# Nanobody variants against a nickel-type superoxide dismutase maturation protease

The target is the nickel-type superoxide dismutase maturation protease from Colwelliaceae.

Target sequence, possibly a single domain: MLGFHFCKVRGMSMSPDIPENSYIFIVPWLRLRQLKEGSILKVFHPKHGFIVKSLAKIDRNGLFWLKGLHKSSMPIEKLGPVGKSQILGKVLLVFPPK

Starting nanobody, numbered sequentially along the chain: EVQLVESGGGVVQPGGSLRLSCAASGFTIGGTDNYWYRQAAGIERELIASITDGGRIWYVDSVKGRFTISRDNSENTMYLQMNSLRAEDTGLYYCATVIWILGDPATVWGQGTLVTVSS

Co-folded model of the target and the binder:
Amino acid sequence: MLGFHFCKVRGMSMSPDIPENSYIFIVPWLRLRQLKEGSILKVFHPKHGFIVKSLAKIDRNGLFWLKGLHKSSMPIEKLGPVGKSQILGKVLLVFPPK
Amino acid sequence: EVQLVESGGGVVQPGGSLRLSCAASGFTIGGTDNYWYRQAAGIERELIASITDGGRIWYVDSVKGRFTISRDNSENTMYLQMNSLRAEDTGLYYCATVIWILGDPATVWGQGTLVTVSS
């Protein structure tokens, strides 16, 4: 149920670009071309639940590959791809902690 | 009640084959994204194969060419055909599905079925 919403970022995988405990504003996406390499997405991952990651690529099979931005982030291959329906929205705004 | 139940695990020799089943109840499996994970002793579960609601399939490189995921919507069941099995394929095999309850996603997991590849 998620159109436009705010949530709080947990973990270091997007640091320092999106610091831990930032609030982020999520907007829904409507067309595939709105999602390109570097888009920051909120995704429901079957093993990891709700995560925020950068889109690394969309492969030729239409699967979405995700990465963190921090050097210690899980490798893209270990995270694995997700399907289109698991993408909840695109991060539009970031509000870092004070 | 929403449930996944795996079956078909067992003991096989290297080079052998097994077919795993993942039967769904309480929801329609064909309208969901479906996954096979495996877990060797002392290791986190790893994703090995997936099939989307639209039928798009992916395999991890270590199983590509040997394993085949499929789904039979009339039986509400997903399958994993495992051929040319190796000792490193030994582990618990779990199926998983993402469902949407009142607009919120959740993962349904099976209980796991054990595959042992040994001489």

All structures and binding changes described here are computed predictions, not experimental observations.

## p.Asp33Val and p.Trp58Tyr

Consider p.Asp33Val with p.Trp58Tyr, a pair predicted to improve binding greatly. In CDR1, Asp33 hydrogen-bonds to target Ser85, whereas Val33 rests against target Gln86. In CDR2, the smaller Tyr58 keeps target Trp65 and Pro81 but gives up Leu63.

Binder Asp53 takes over the bond to Ser85, binder Trp100 shifts from target Leu88 to Ser85, and binder Tyr37 gains target Pro46. Neither mutation can be credited alone, and both enter the working design.

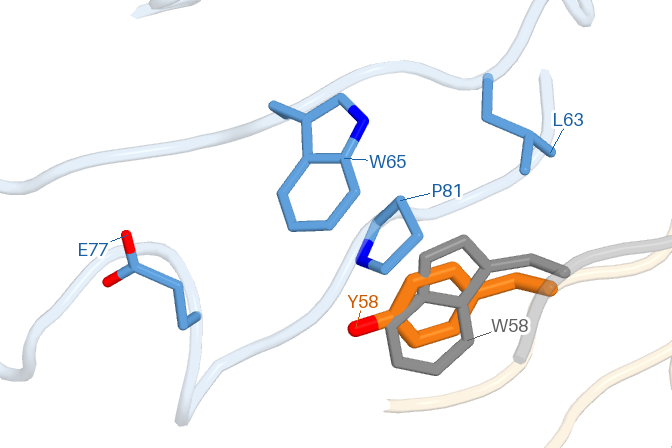
The p.Trp58Tyr site, with the old side chain gray, the new one orange, and target Leu63, Trp65, Glu77 and Pro81 blue. Dashes in these pictures mark polar contacts in a single prediction; the discussion ignores those that don't recur across predictions.

## p.Tyr35Ser and p.Asp53Tyr

The p.Tyr35Ser, p.Asp53Tyr variant is expected to associate far less readily than the working design. Binder Tyr35 lies against target Pro46 and hydrogen-bonds to Gln86, while binder Asp53 bonds to target Ser85. Serine may be too short and tyrosine too bulky for these respective roles, but the variant cannot be placed reliably.

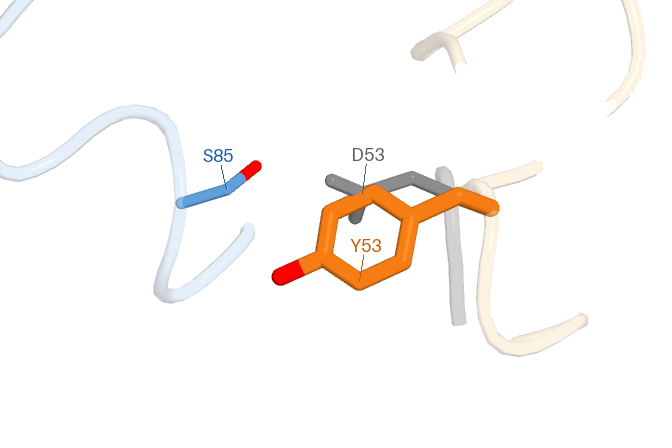
The p.Asp53Tyr mutation near target Ser85, overlaid on the working design's pose.

## p.Tyr58Phe and p.Thr107His

With p.Tyr58Phe and p.Thr107His, the modelled binder holds the target far less firmly. Both mutations remove a hydroxyl: one from the ring beside target Trp65 and Pro81, the other from the CDR3 threonine that touches target Pro46 and bonds to its backbone. The new contacts are uncertain.

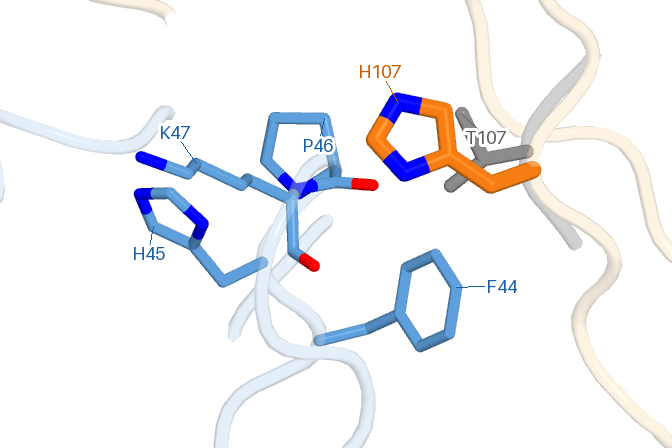
The p.Thr107His mutation, superimposed on the earlier pose beside target Phe44 through Lys47.

## p.Tyr35Phe and p.Trp100Ser

For p.Tyr35Phe with p.Trp100Ser, the computed result is a loss in binding relative to the working design. Binder Phe35 still meets target Pro46 but lacks the hydroxyl for bonding to Gln86. In CDR3, Ser100 loses the tryptophan's contact with target Ser85 and finds no stable substitute. Either loss could matter.

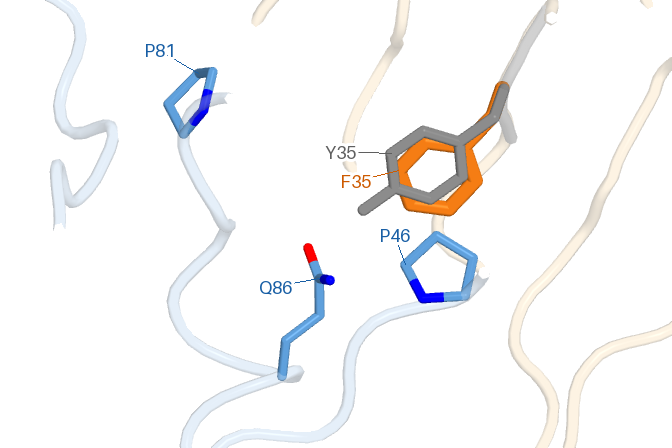
The p.Tyr35Phe site with target Pro46, Pro81 and Gln86.

## p.Val33Thr and p.Val98Ile

Consider p.Val33Thr with p.Val98Ile, which is predicted to worsen binding sharply. The more polar binder Thr33 only grazes target Ser85 and Gln86, while Ile98 in CDR3 keeps target Phe44 and Pro46 and adds Gln86. Binder Asp53 and Trp100 both lose Ser85, suggesting that even modest substitutions can disturb the fit against this target helix.

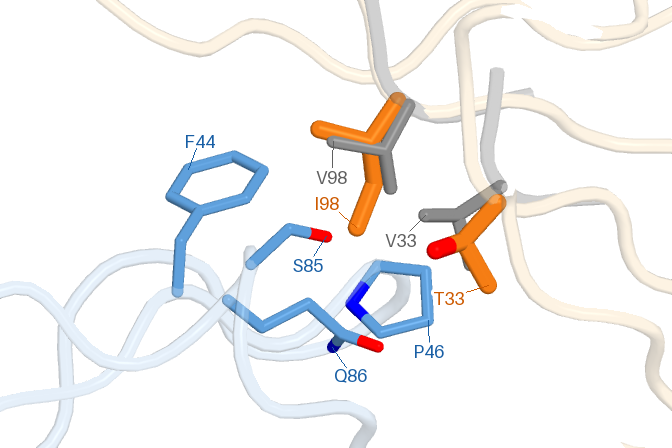
The p.Val98Ile and p.Val33Thr sites with target Phe44, Pro46, Ser85 and Gln86.

## p.Arg56Gly and p.Thr107Leu

The p.Arg56Gly, p.Thr107Leu variant is expected to associate much less readily than the working design. Glycine removes the CDR2 side chain lying along target Asn61 and Leu63, and leucine has no hydroxyl for the backbone of target Pro46. No dependable complex emerges to show the consequences.

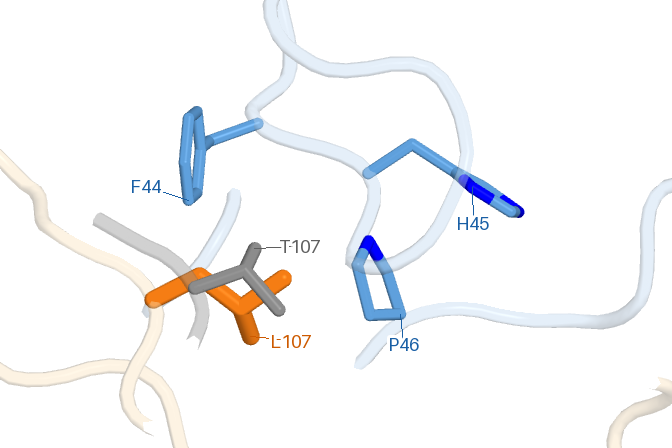
The p.Thr107Leu site with target Phe44, His45 and Pro46.

## p.Tyr35Trp and p.Asp53Tyr

With p.Tyr35Trp and p.Asp53Tyr, the binder's predicted hold is far weaker. Larger aromatics replace the side chains that hydrogen-bond to target Gln86 and Ser85. Crowding and lost bonds are plausible causes, although the variant's position is unresolved.

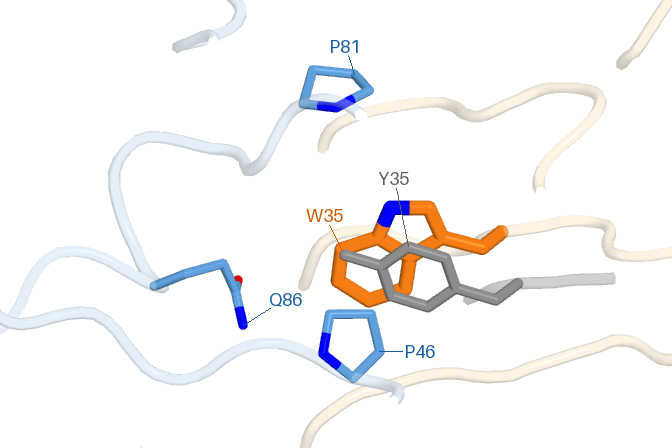
The p.Tyr35Trp site with target Pro46, Pro81 and Gln86.

## p.Tyr35Thr and p.Pro105Ala

For p.Tyr35Thr with p.Pro105Ala, computed binding falls far below that of the working design. Pro105 in CDR3 sits against hydrophobic target Phe44, Phe50 and Leu88. Alanine would offer them less surface, and binder Thr35 probably cannot reach target Gln86, but no reliable pose supports either inference.

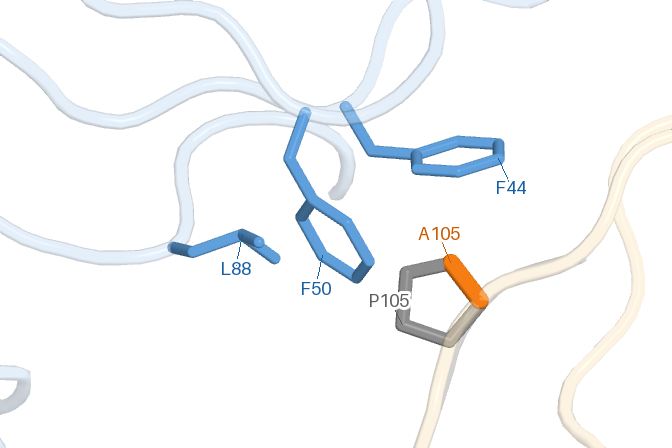
The p.Pro105Ala mutation, overlaid on the earlier pose beside target Phe44, Phe50 and Leu88.

## p.Asp53Ala and p.Thr107Met

Consider p.Asp53Ala with p.Thr107Met, a combination expected to weaken binding greatly. Nonpolar side chains replace those that hydrogen-bond to target Ser85 and the Pro46 backbone. That may explain the decline, though the new geometry is uncertain.

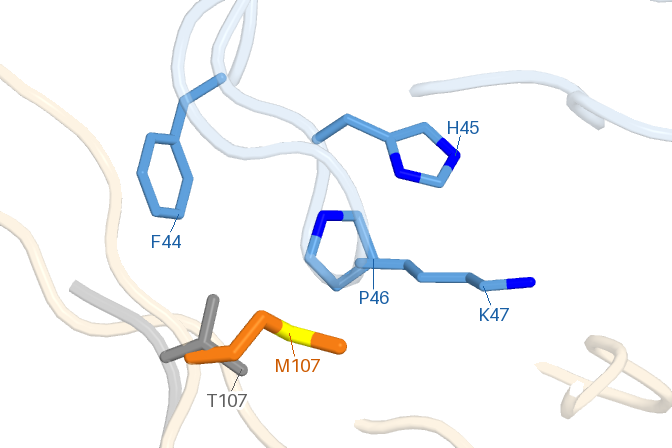
The p.Thr107Met mutation, superimposed on the earlier pose near target Phe44 through Lys47.

## p.Ile57Phe and p.Pro105Ile

The p.Ile57Phe, p.Pro105Ile variant is predicted to associate less readily than the working design. Binder Ile57 only brushes target Asn61 and Leu63, whereas Phe57 makes a backbone hydrogen bond to Asn61. Binder Ile105 keeps target Phe44 and Phe50 but loses Leu88.

Elsewhere, binder Arg56 bonds to target Asn61, binder Tyr35 bonds to the target Pro81 backbone, and binder Thr52 meets target Leu63. These gains apparently fail to compensate, as binder Val33, Asp53 and Trp100 lose their contacts at target Ser85 and Gln86.

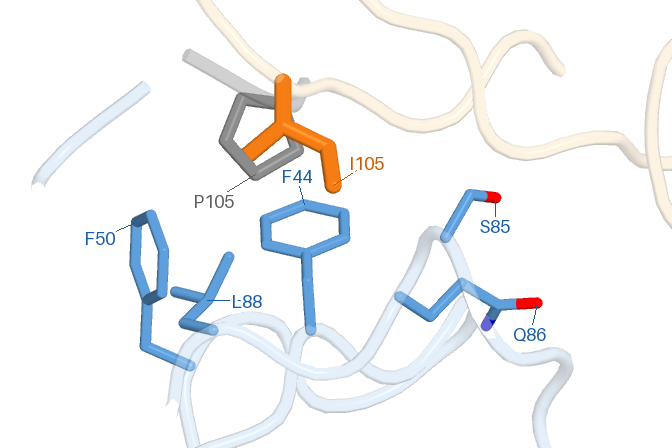
The p.Pro105Ile site with target Phe44, Phe50, Ser85, Gln86 and Leu88.

## p.Tyr35Phe and p.Tyr58Lys

With p.Tyr35Phe and p.Tyr58Lys, the modelled binder grips much less firmly. The hydroxyl serving target Gln86 disappears, and a flexible, charged chain replaces the ring against target Trp65 and Pro81. Both changes may hurt, but the complex is too uncertain to say how.

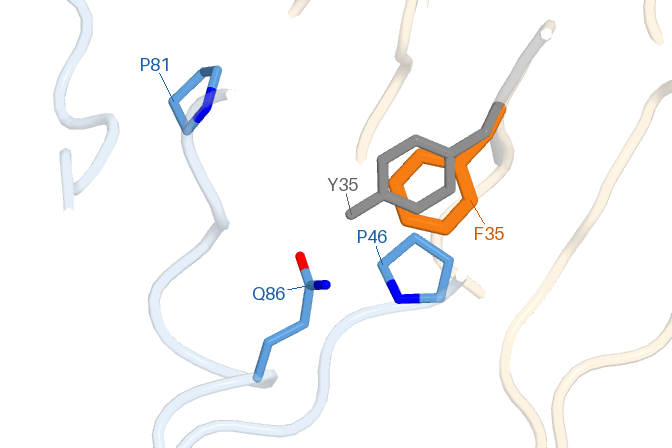
The p.Tyr35Phe mutation, overlaid on the earlier pose with target Pro46, Pro81 and Gln86.

## p.Tyr35Arg and p.Trp100Pro

For p.Tyr35Arg with p.Trp100Pro, the predicted result is a large loss of binding. Arginine puts a charge where a ring meets target Pro46, while proline removes the indole beside target Ser85 and may reshape CDR3. No trustworthy arrangement emerges.

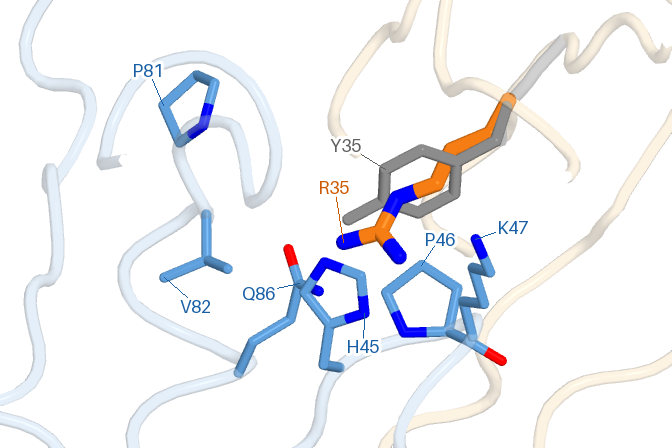
The p.Tyr35Arg mutation, superimposed on the earlier pose among target residues including Pro46, Lys47, Pro81 and Gln86.

## p.Tyr35Asn and p.Thr107Met

Consider p.Tyr35Asn with p.Thr107Met, which is computed to worsen binding severely. Both original residues touch target Pro46, so the pair may undermine packing and hydrogen bonding around that loop. The replacements' contacts cannot be assigned.

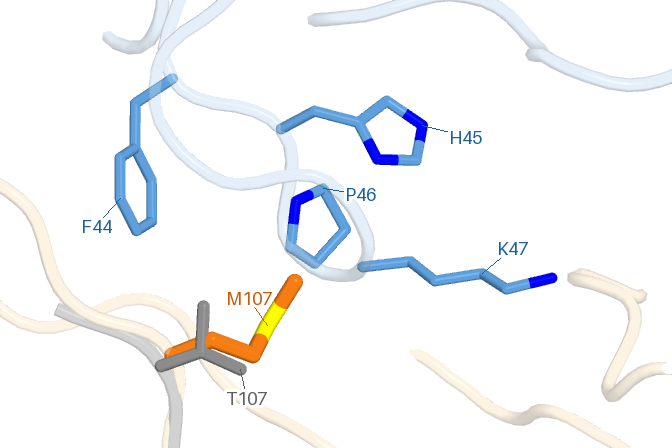
The p.Thr107Met mutation, laid over the earlier pose with target Phe44 through Lys47.

## p.Gly54Glu and p.Leu102Gly

The p.Gly54Glu, p.Leu102Gly variant is expected to associate more readily than the working design. Neither original residue contacts the target consistently. Glu54 in CDR2 only skims target Lys84, as Gly102 in CDR3 does target Met1. Charge attraction or added loop freedom might help, but such faint contacts do not explain the gain. Both mutations join the working design.

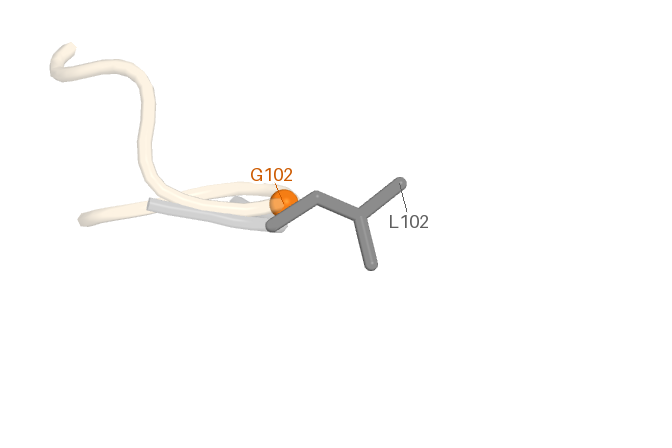
The p.Leu102Gly site, with no target residue near enough to draw.

## p.Arg56Tyr and p.Tyr58Met

With p.Arg56Tyr and p.Tyr58Met, the binder is predicted to hold far less firmly than the updated working design. Binder Arg56 bonds to the target Asn61 backbone and lies against Gly62 and Leu63, whereas Tyr56 merely rests on Asn61. Binder Met58 keeps target Trp65 and Pro81 and adds Leu63. Binder Val33, Asp53 and Pro105 lose target Gln86, Ser85 and Leu88 respectively, suggesting a wider shift.

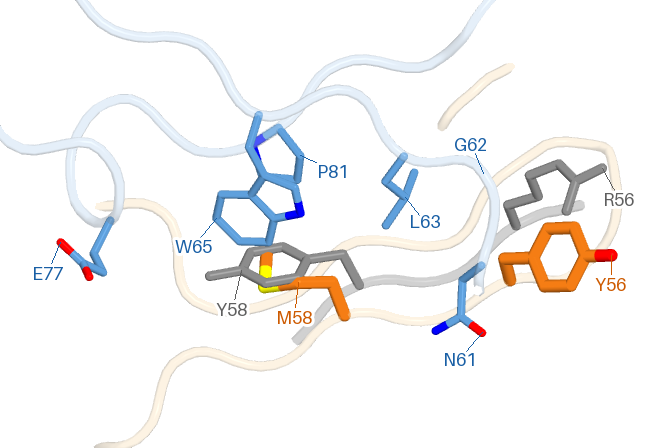
The p.Tyr58Met and p.Arg56Tyr sites with target Asn61, Gly62, Leu63, Trp65, Glu77 and Pro81.

## p.Arg56Gly and p.Thr107Leu, alongside Glu54 and Gly102

For p.Arg56Gly with p.Thr107Leu in this background, the computed result is again a large loss of binding. Binder Gly56 loses the bond to target Asn61 and scarcely reaches it or Leu63. Binder Leu107 contacts target Phe44 and Pro46 without threonine's hydrogen bond. Binder Thr52 gains target Gly83, but binder Glu44 loses its salt bridge to target Lys78, and binder Val98 and Trp109 leave target Pro46 and Lys47 respectively.

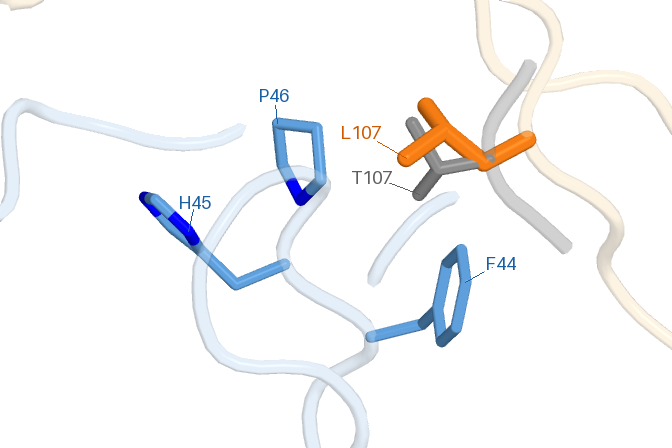
The p.Thr107Leu site beside target Phe44, His45 and Pro46.

## The design with p.Asp33Val, p.Gly54Glu, p.Trp58Tyr and p.Leu102Gly

This design ranks highest and is predicted to bind far better than the start, with moderate confidence in its interface.

Final sequence: EVQLVESGGGVVQPGGSLRLSCAASGFTIGGTVNYWYRQAAGIERELIASITDEGRIYYVDSVKGRFTISRDNSENTMYLQMNSLRAEDTGLYYCATVIWIGGDPATVWGQGTLVTVSS

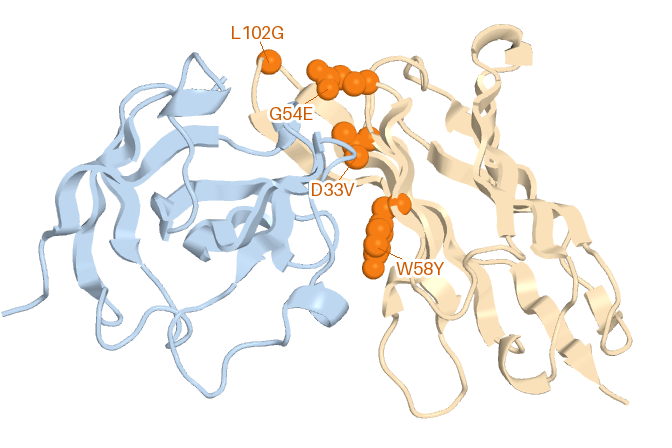
The final complex, with the target pale blue, the binder pale orange, and side chains differing from the start as orange spheres.

## What the predictions favor

Around target Pro46 and Lys47, the predictions favor packing combined with well-placed polar groups. Binder Tyr35 spans target Pro46 and Gln86, and binder Thr107 bonds to the Pro46 backbone. The nanobody framework engages Lys47 through aromatic Tyr37 and Trp109, acidic Glu44 and the Arg45 backbone. Compact, nonpolar binder Val98 and Pro105 cover the patch around target Phe44.

At target Ser85 and Gln86, the favored binder residues are nonpolar Val33, hydrogen-bonding Asp53 and bulky Trp100. Binder Arg56 supplies reach and a hydrogen bond along target Asn61 to Leu63, and binder Tyr58 offers a ring to target Trp65 and Pro81. At the rim, binder Glu54 and Gly102 are favored as a pair, with binder Gly103 bonding backbone to backbone with target Met1.

The predictions argue against replacing binder Tyr35, Asp53 or Thr107, and against trading contacts at target Ser85 for new ones elsewhere. Every variant changes two residues, so these preferences for individual positions remain inferences.